# Mutating an antibody Fv against a ChrR-like cupin domain-containing protein

Target sequence: MAKPEFEFTPVSSVDFAPCNPHIEGLSEAILARDSDNDSVTRILKFEPGTDTSPNGVLTHDFWEEVFIFEGSFVDQRLGRTFKAGDWATRPPGMEHGPWVSENGAKMFEVRYYTEPTPAERSN

Starting antibody, numbered sequentially along each chain: VH: EVQLVESGAEVKKPGSSVKVSCKASGDTFRSYAISWVRQAPGQGLEWMGGIIPISGTTNYAQKFQGRVTITADESTSTAYMELSSLRSEDTAVYYCARRLRGFSSGDFSWFLMGVWGQGTTVTVSS VL: QSALTQPASVSGSLGQSVTISCTGSSSDIGKLLFVSWYQQHPGKAPNLMIYDTKRLSGVSNRFSGSKSGNTASLTISGLQAEDEADYYCSSVAPNNQAVFGGGTKLTVL

Predicted structure:
Amino acid sequence: MAKPEFEFTPVSSVDFAPCNPHIEGLSEAILARDSDNDSVTRILKFEPGTDTSPNGVLTHDFWEEVFIFEGSFVDQRLGRTFKAGDWATRPPGMEHGPWVSENGAKMFEVRYYTEPTPAERSN
Amino acid sequence: EVQLVESGAEVKKPGSSVKVSCKASGDTFRSYAISWVRQAPGQGLEWMGGIIPISGTTNYAQKFQGRVTITADESTSTAYMELSSLRSEDTAVYYCARRLRGFSSGDFSWFLMGVWGQGTTVTVSS
Amino acid sequence: QSALTQPASVSGSLGQSVTISCTGSSSDIGKLLFVSWYQQHPGKAPNLMIYDTKRLSGVSNRFSGSKSGNTASLTISGLQAEDEADYYCSSVAPNNQAVFGGGTKLTVL
């Protein structure tokens, strides 16, 4: 199923659900999903005091585009603070986190997989 | 559609190493995480670790840390699992599995194993 | 050993329903948010059947998944002889790792 059409919708109207069994205060709102190609558009939310240390240093096999639109968090591996207005592009395997968000944060994310090159298909 | 074909059965002596191959056919080897799972005779499934082939990034279960090495060769669409310092307890069937395609959710790359190899029997006998 | 606890065996008669439970240890995996179910026939590789409550393509609607609290359940209705197999639940563990339950042998009487 392809992603449905959605016109501008207030963020205040979306429902967040817990998305990590090990991290209190971490939740997501799935805004759009394509079940055929595994792409997702979501908002990730950190409640104040969220600590993602139970993830360790996270990696994943998808591409991820991220824009922080509210709040901030400290990346404990890098010793750096990231805040609203910052963005990231994450290729597969890129290490990130763990993070601590004293005052909370929200970020807009798009996740997707690239198609394999033609050389990976045999005839 | 991806298929995973593993190398043939192995008989090994204690203290040696084994390297099992997992060749992917189809169009998704580079893009999706590969896991290795073993099953001792009469026992349950045990996740050993996995790799993201395009980046070479690995994640190993604590029990196997230091003894397992997982690699991938993009040019041959083949993943490898090498287990060293073999013991009789390592006698098992070793499966490779690829992450399920066409799915939503999760920050977790190795969780959903949608396509499985046929399994490679490794016997460690003294 | 296992952060996910399953009964070792369950049984049911042809045409009846059985339920296989999978309970997550809060200390080992926290809340049981994600669960998947695998079927394994003797001598065969495992086969992914269900993620949470969604059946994979080709899986009979006799198979259904549910979850309440830290326990997930696989229910098989209208039992058939070919349903006799081992069933494993799986979930996520800390550090982005996968974990399997100990497995449940289903016997069809």
């Amino acid at each position: 199923m392809a992603k449905p059409e959605f016109e501008f919708t207030p963020v205040s109207s979306v429902d967040f659900a817990p998305c990590n069994p090990h991290i209190e205060g971490l939740s997501e709102a799935i805004l759009a999903r394509d079940s055929d190609n595994d792409s997702v558009t979501r908002i990730l939310k950190f409640e104040p005091g969220t600590d993602t240390s139970p993830n360790g240093v996270l990696t994943h096999d998808f591409w991820e585009e991220v824009f922080i639109f509210e709040g901030s968090f400290v990346d404990q591996r890098l010793g750096r603070t990231f805040k609203a207005g910052d963005w990231a592009t994450r290729p597969p395997g890129m290490e990130h986190g763990p993070w601590v968000s004293e005052n909370g944060a929200k970020m807009f994310e798009v996740r997707y997989y690239t198609e394999p090159t033609p050389a990976e298909r045999s005839n | 559609e991806v298929q995973l074909v593993e190398s043939g059965a192995e008989v090994k002596k204690p203290g040696s190493s084994v390297k099992v191959s997992c060749k992917a056919s189809g169009d998704t080897f580079r893009s999706y995480a590969i896991s290795w799972v073993r099953q001792a005779p009469g026992q349950g499934l045990e996740w050993m670790g996995g790799i993201i082939p395009i980046s070479g990034t690995t994640n190993y279960a604590q029990k196997f840390q230091g003894r397992v090495t997982i690699t991938a060769d993009e040019s041959t669409s083949t993943a490898y699992m090498e287990l060293s310092s073999l013991r009789s307890e390592d006698t098992a069937v070793y499966y490779c599995a690829r992450r399920l395609r066409g799915f939503s959710s999760g920050d977790f790359s190795w969780f959903l194993m949608g396509v499985w190899g046929q399994g490679t029997t490794v016997t460690v006998s003294s | 050993q296992s952060a996910l606890t399953q009964p070792a065996s369950v049984s049911g008669s042809l045409g009846q329903s059985v339920t296989i439970s999978c309970t997550g240890s809060s200390s080992d995996i926290g809340k049981l948010l994600f669960v998947s179910w695998y079927q394994q026939h003797p001598g065969k590789a495992p086969n992914l059947m269900i993620y949470d409550t969604k059946r994979l393509s080709g899986v009979s609607n006799r198979f259904s998944g549910s979850k309440s609290g830290n326990t997930a359940s696989l229910t098989i209705s209208g039992l058939q002889a070919e349903d006799e197999a081992d069933y494993y639940c799986s979930s996520v563990a800390p550090n982005n790792q996968a974990v399997f339950g100990g497995g449940t042998k289903l016997t069809v009487l």

All structures and binding changes here are computed, and none is confirmed by measurement.

## 1. Heavy Y32→F

In the starting antibody, our first baseline, heavy Y32 of CDR-H1 rests against target Y113. What does Y32→F do to binding?

Prediction: Nothing notable; binding holds steady. Phenylalanine keeps that contact, suggesting the ring matters more than the hydroxyl. The baseline keeps tyrosine.

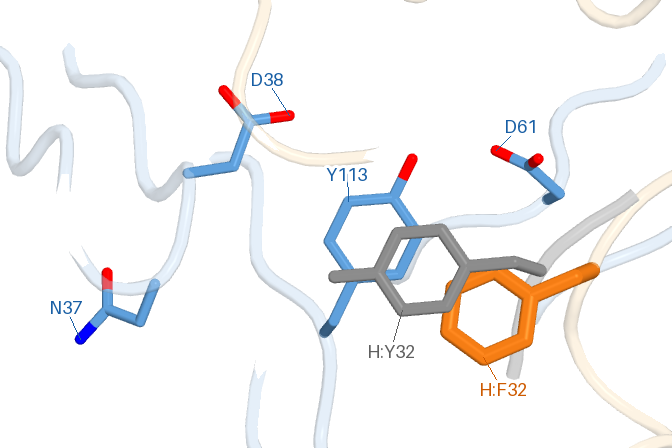
Heavy Y32→F, with the old side chain gray, the new one orange, and target N37, D38, D61 and Y113 blue. In every panel, a dashed line is a polar contact in that particular model; the text counts only contacts that most of the models share.

## 2. Heavy T28→L

Heavy T28 in CDR-H1 grazes target P116. Does T28→L make a better or a worse binder?

Prediction: Neither; it stays comparable. Leucine finds no lasting partner, so this position probably contributes little. Threonine stays.

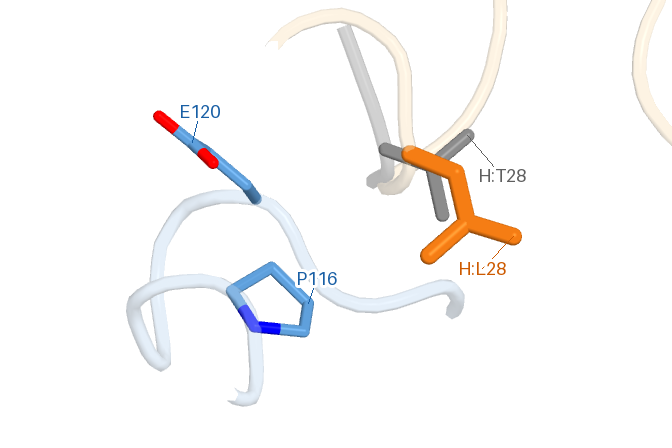
Heavy T28→L with target P116 and E120.

## 3. Light I29→V

Light I29 in CDR-L1 hydrogen-bonds through its backbone to target H22. Does the I29→V candidate gain or lose affinity?

Prediction: It gains affinity. The smaller valine only brushes target P21 and H22, while elsewhere the heavy G102 backbone gains a hydrogen bond to target D38. These contacts do not clearly explain the improvement. This candidate becomes the baseline.

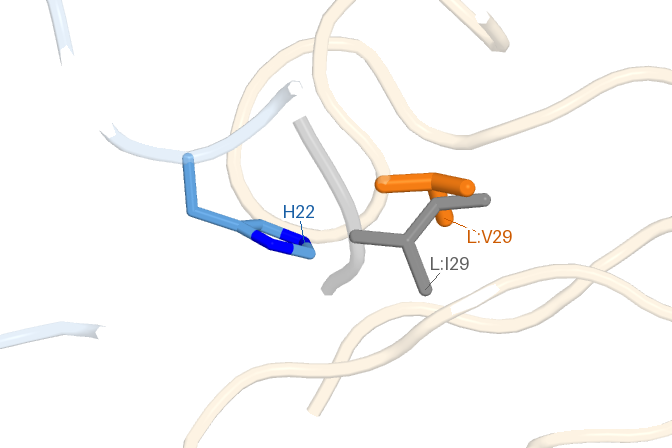
Light I29→V with target H22.

## 4. Heavy F103→Y

Heavy F103 in CDR-H3 makes faint contact with target D38. Does F103→Y push affinity up or down?

Prediction: Neither direction, it seems. Tyrosine lies against target N123, at the end of the chain, where a contact may be too mobile to add much. The baseline is unchanged.

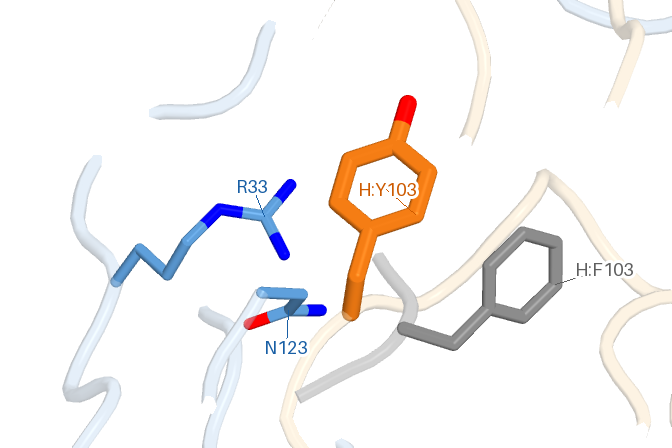
Heavy F103→Y with target R33 and N123.

## 5. Heavy D107→E

Heavy D107 in CDR-H3 forms salt bridges with target R42 and R111 and touches H60. What does D107→E do to binding?

Prediction: Binding holds steady. Glutamate keeps both bridges and leans on target L58. The flexible arginines apparently accommodate either length of acid. Aspartate stays.

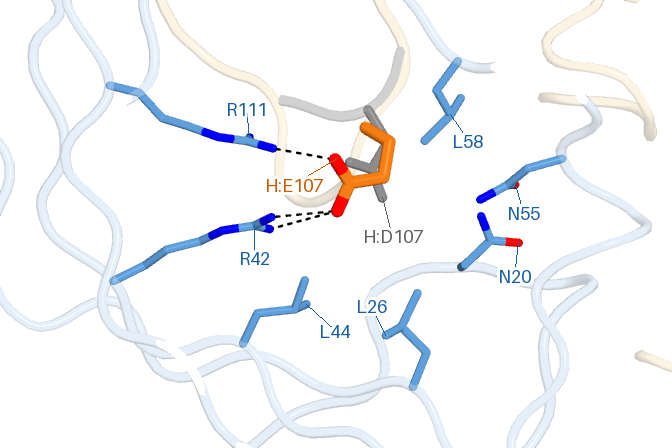
Heavy D107→E with target residues including R42, L58 and R111.

## 6. Light N95→K

Light N95 in CDR-L3 shares a backbone-to-backbone hydrogen bond with target P54. Is the binder better or worse with N95→K?

Prediction: Neither. Lysine makes the same bond, which needs no side-chain atoms, and that probably explains the tolerance. The mutation is set aside.

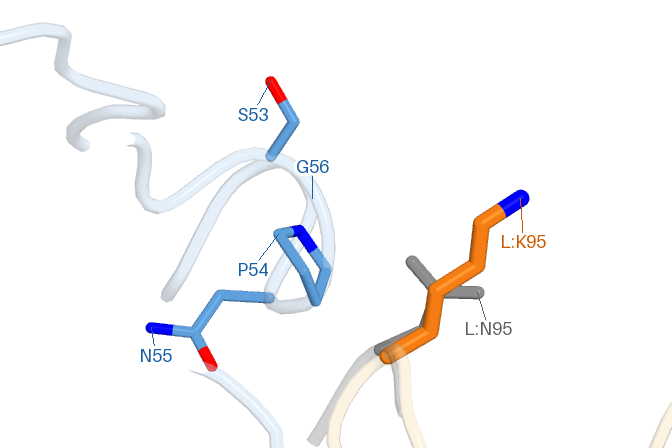
Light N95→K with target S53, P54, N55 and G56.

## 7. Light K31→M

Light K31 in CDR-L1 just reaches target P21. Does the K31→M candidate gain or lose affinity?

Prediction: Neither; affinity is conserved. Methionine only skims target P18 and P21, so neither charge nor hydrophobicity seems to count for much here. Lysine stays.

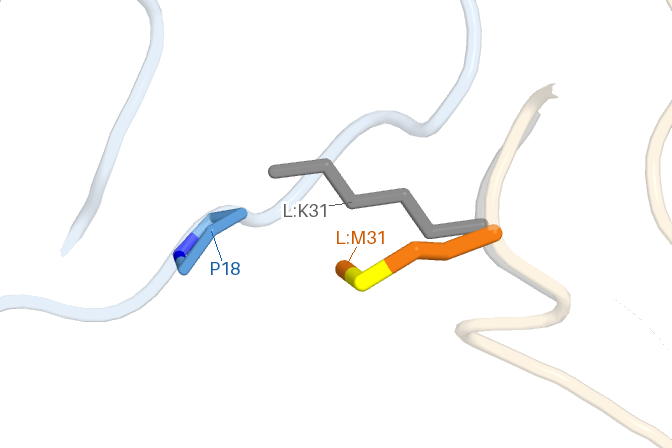
Light K31→M with target P18.

## 8. Light F34→Y

Light F34 in CDR-L1 sits against target C19. Which way does F34→Y move affinity?

Prediction: Up. Tyrosine contacts target C19 and P21 and hydrogen-bonds to the C19 backbone, while heavy D107 gains contact with target L58. The hydroxyl likely adds a polar anchor without sacrificing ring packing. The mutation joins the baseline.

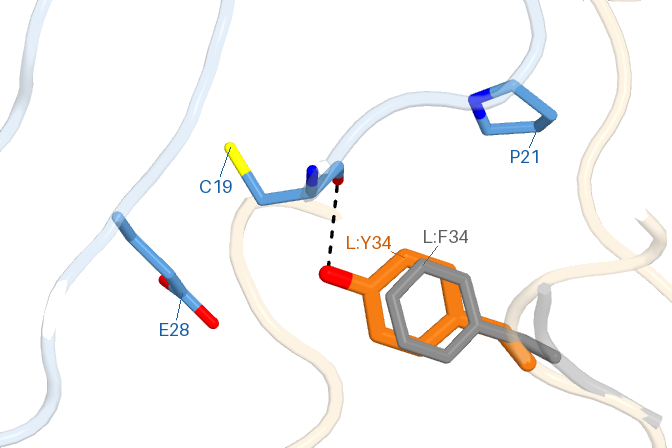
Light F34→Y with target C19, P21 and E28.

## 9. Light A93→H

Light A93 in CDR-L3 brushes target H22. What happens to binding with A93→H?

Prediction: Nothing notable. Histidine meets target H22 just as faintly, so its extra bulk apparently goes unused. Alanine stays.

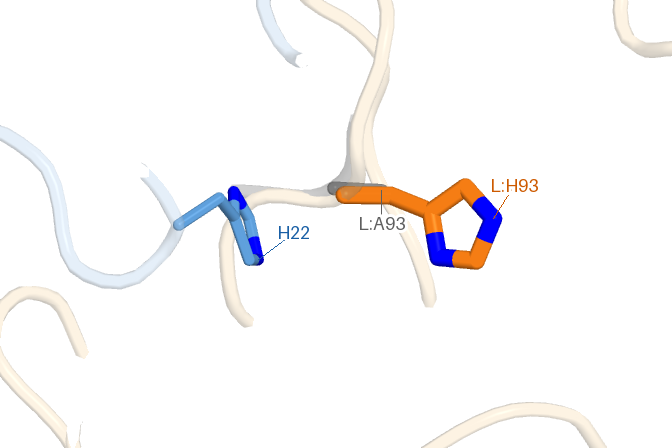
Light A93→H with target H22.

## 10. Heavy R99→Y

Heavy R99 in CDR-H3 forms a salt bridge with target D61 and a hydrogen bond to Y113. Does R99→Y make a better or a worse binder?

Prediction: A far worse binder. Tyrosine scarcely reaches target D61 and E120, and the antibody shifts position. Heavy Y32 loses target D38 and Y113, and heavy A33 loses its backbone bond to target D61. A neutral ring cannot replace the charge pair, which probably steadies these neighbouring contacts too. Arginine stays.

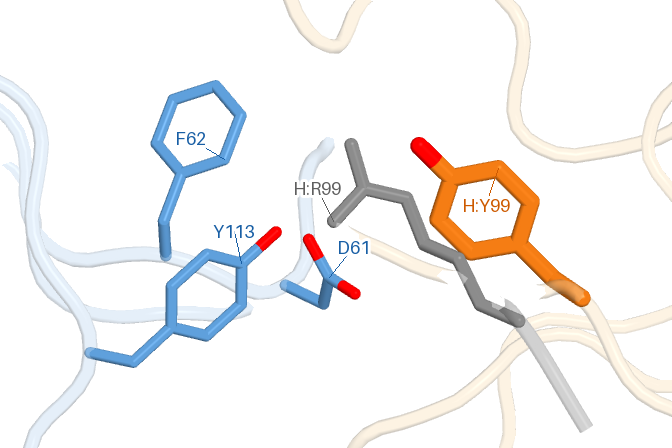
Heavy R99→Y with target D61, F62 and Y113.

## 11. Light V29→L

In the current baseline, light V29 touches target P21 and E24 and shares a backbone hydrogen bond with P21. Does the V29→L candidate gain or lose affinity?

Prediction: Affinity is conserved. Leucine's backbone bonds to target H22 instead. Contacts gained by heavy R101 and S109 may offset those lost by light V92 and N96. The baseline keeps valine.

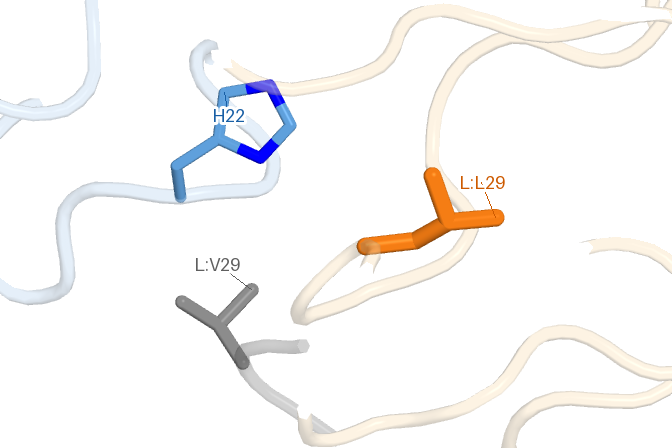
Light V29→L with target H22, the old binder superimposed on the new pose.

## 12. Heavy W110→N

Heavy W110 in CDR-H3 grazes target T59. Does W110→N send affinity up or down?

Prediction: Down. Asparagine only skims target T59, H60 and D61. Among other rearrangements, light V92 leaves target P21, and light N96 loses its bond to the target T59 backbone. The large indole may support the surrounding loops. Tryptophan stays.

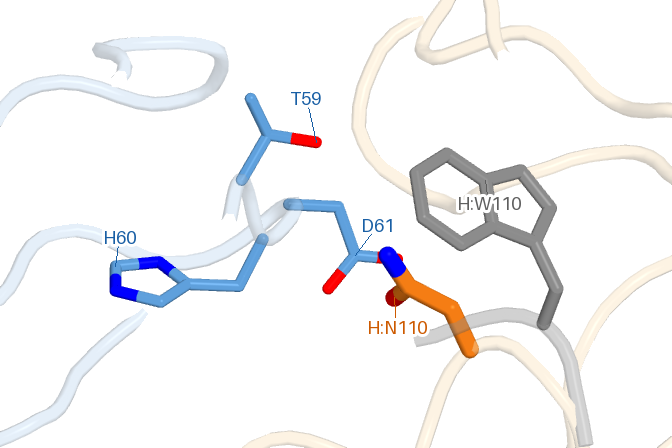
Heavy W110→N with target T59, H60 and D61.

## 13. Heavy S55→T

Heavy S55 in CDR-H2 lies just within reach of target P92 and G93. What does S55→T do to binding?

Prediction: It weakens binding greatly. Threonine rests against target G93, and heavy Y32 loses its hydrogen bond to target D38. The added methyl may crowd this spot, but the contacts do not explain so large a loss. Serine stays.

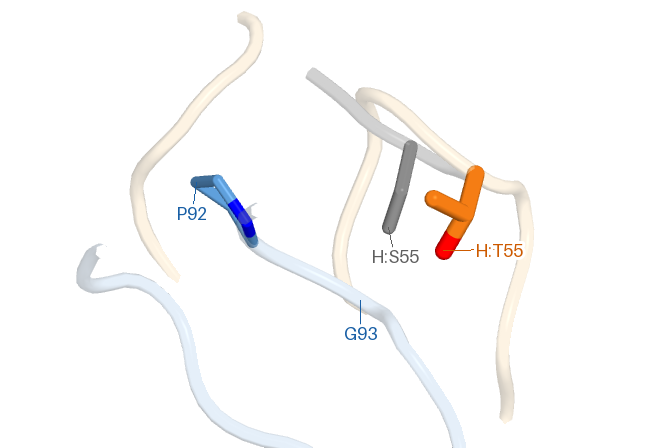
Heavy S55→T with target P92 and G93.

## 14. Heavy A33→T

Heavy A33 in CDR-H1 lies against target D61 and hydrogen-bonds to it through the backbone. Would you expect a better or a worse binder from A33→T?

Prediction: A better binder. Threonine keeps the backbone bond while its surroundings rearrange: heavy S109 meets target H60, for example, and heavy I52 leaves target T59. The benefit may be indirect, since no new contact of the threonine accounts for it. This candidate becomes the baseline.

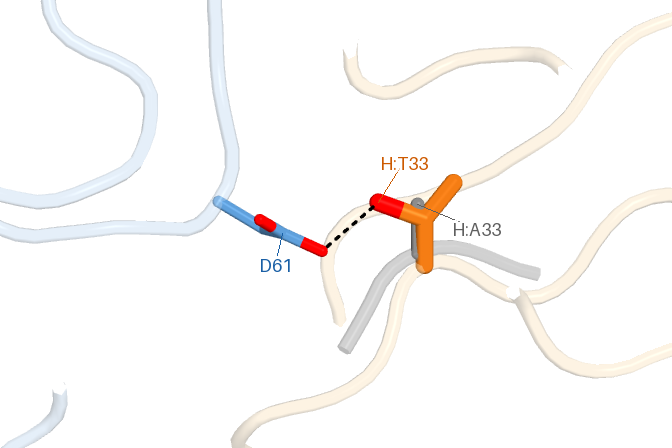
Heavy A33→T with target D61.

## 15. Heavy R99→Q

Heavy R99 still pairs with target D61 and hydrogen-bonds to Y113. Does the R99→Q candidate gain or lose affinity?

Prediction: It loses a great deal. The antibody cannot be placed reliably on the target, so glutamine's contacts are unknown. Like tyrosine, it can hydrogen-bond but lacks a charge, which points to the salt bridge as the likely requirement. The baseline keeps arginine.

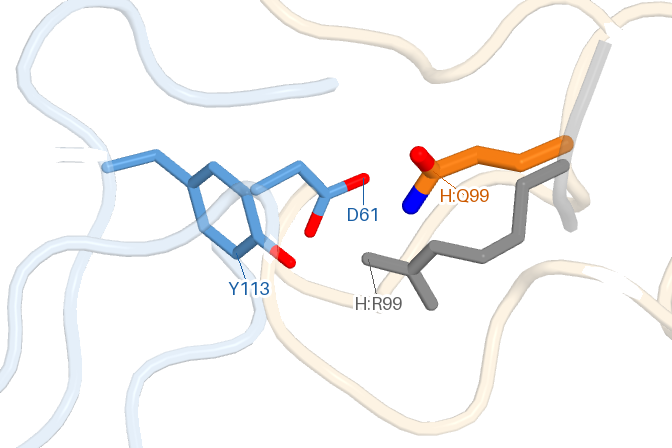
Heavy R99→Q with target D61 and Y113, the candidate superimposed on the baseline's pose.

## 16. Heavy W110→N with heavy T33 present

In this baseline, heavy W110 hydrogen-bonds to both the backbone and the side chain of target T59. Does W110→N push affinity up or down here?

Prediction: Sharply down. Asparagine again only brushes target T59, H60 and D61, and a backbone bond to target R111 passes from heavy G106 to S105. The loss probably exceeds that of candidate 12 because tryptophan now has hydrogen bonds to give up. The mutation is set aside.

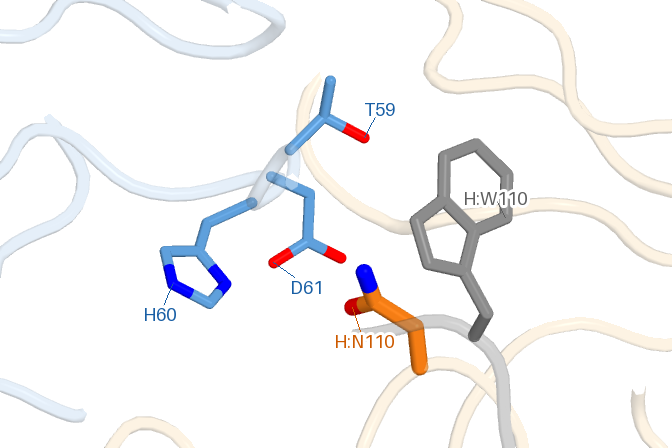
Heavy W110→N with target T59, H60 and D61.

## The best design and what this target wants

The best design carries light I29→V + light F34→Y + heavy A33→T. It is predicted to bind far better than the start, with a confidently modelled interface.

Final sequence: VH: EVQLVESGAEVKKPGSSVKVSCKASGDTFRSYTISWVRQAPGQGLEWMGGIIPISGTTNYAQKFQGRVTITADESTSTAYMELSSLRSEDTAVYYCARRLRGFSSGDFSWFLMGVWGQGTTVTVSS VL: QSALTQPASVSGSLGQSVTISCTGSSSDVGKLLYVSWYQQHPGKAPNLMIYDTKRLSGVSNRFSGSKSGNTASLTISGLQAEDEADYYCSSVAPNNQAVFGGGTKLTVL

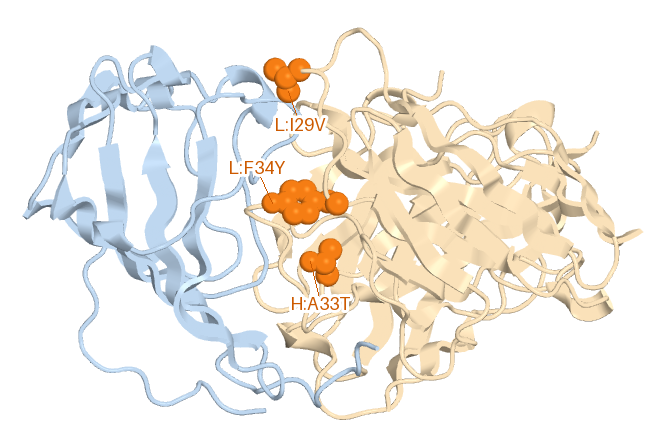
The final complex, with the target pale blue, the binder pale orange, and side chains that differ from the start as orange spheres.

The predictions favor a firm hold on target T59 to D61. That means a positive arginine at heavy 99 to pair with D61, a bulky tryptophan at heavy 110 beside T59, and threonine over alanine at heavy 33. Target R42 and R111 pair with an acid at heavy 107, where aspartate and glutamate fare alike and no neutral residue is tested.

Along target C19 to H22, the predictions favor tyrosine at light 34, which offers both a ring and a hydroxyl. At light 29, valine ranks above isoleucine, and leucine is comparable to valine.

The mutations tried at heavy 28, 32 and 103 and at light 31, 93 and 95 make little predicted difference. What the predictions advise against is removing the charge at heavy 99, shrinking heavy 110 to asparagine, or replacing the small serine at heavy 55 with branched threonine.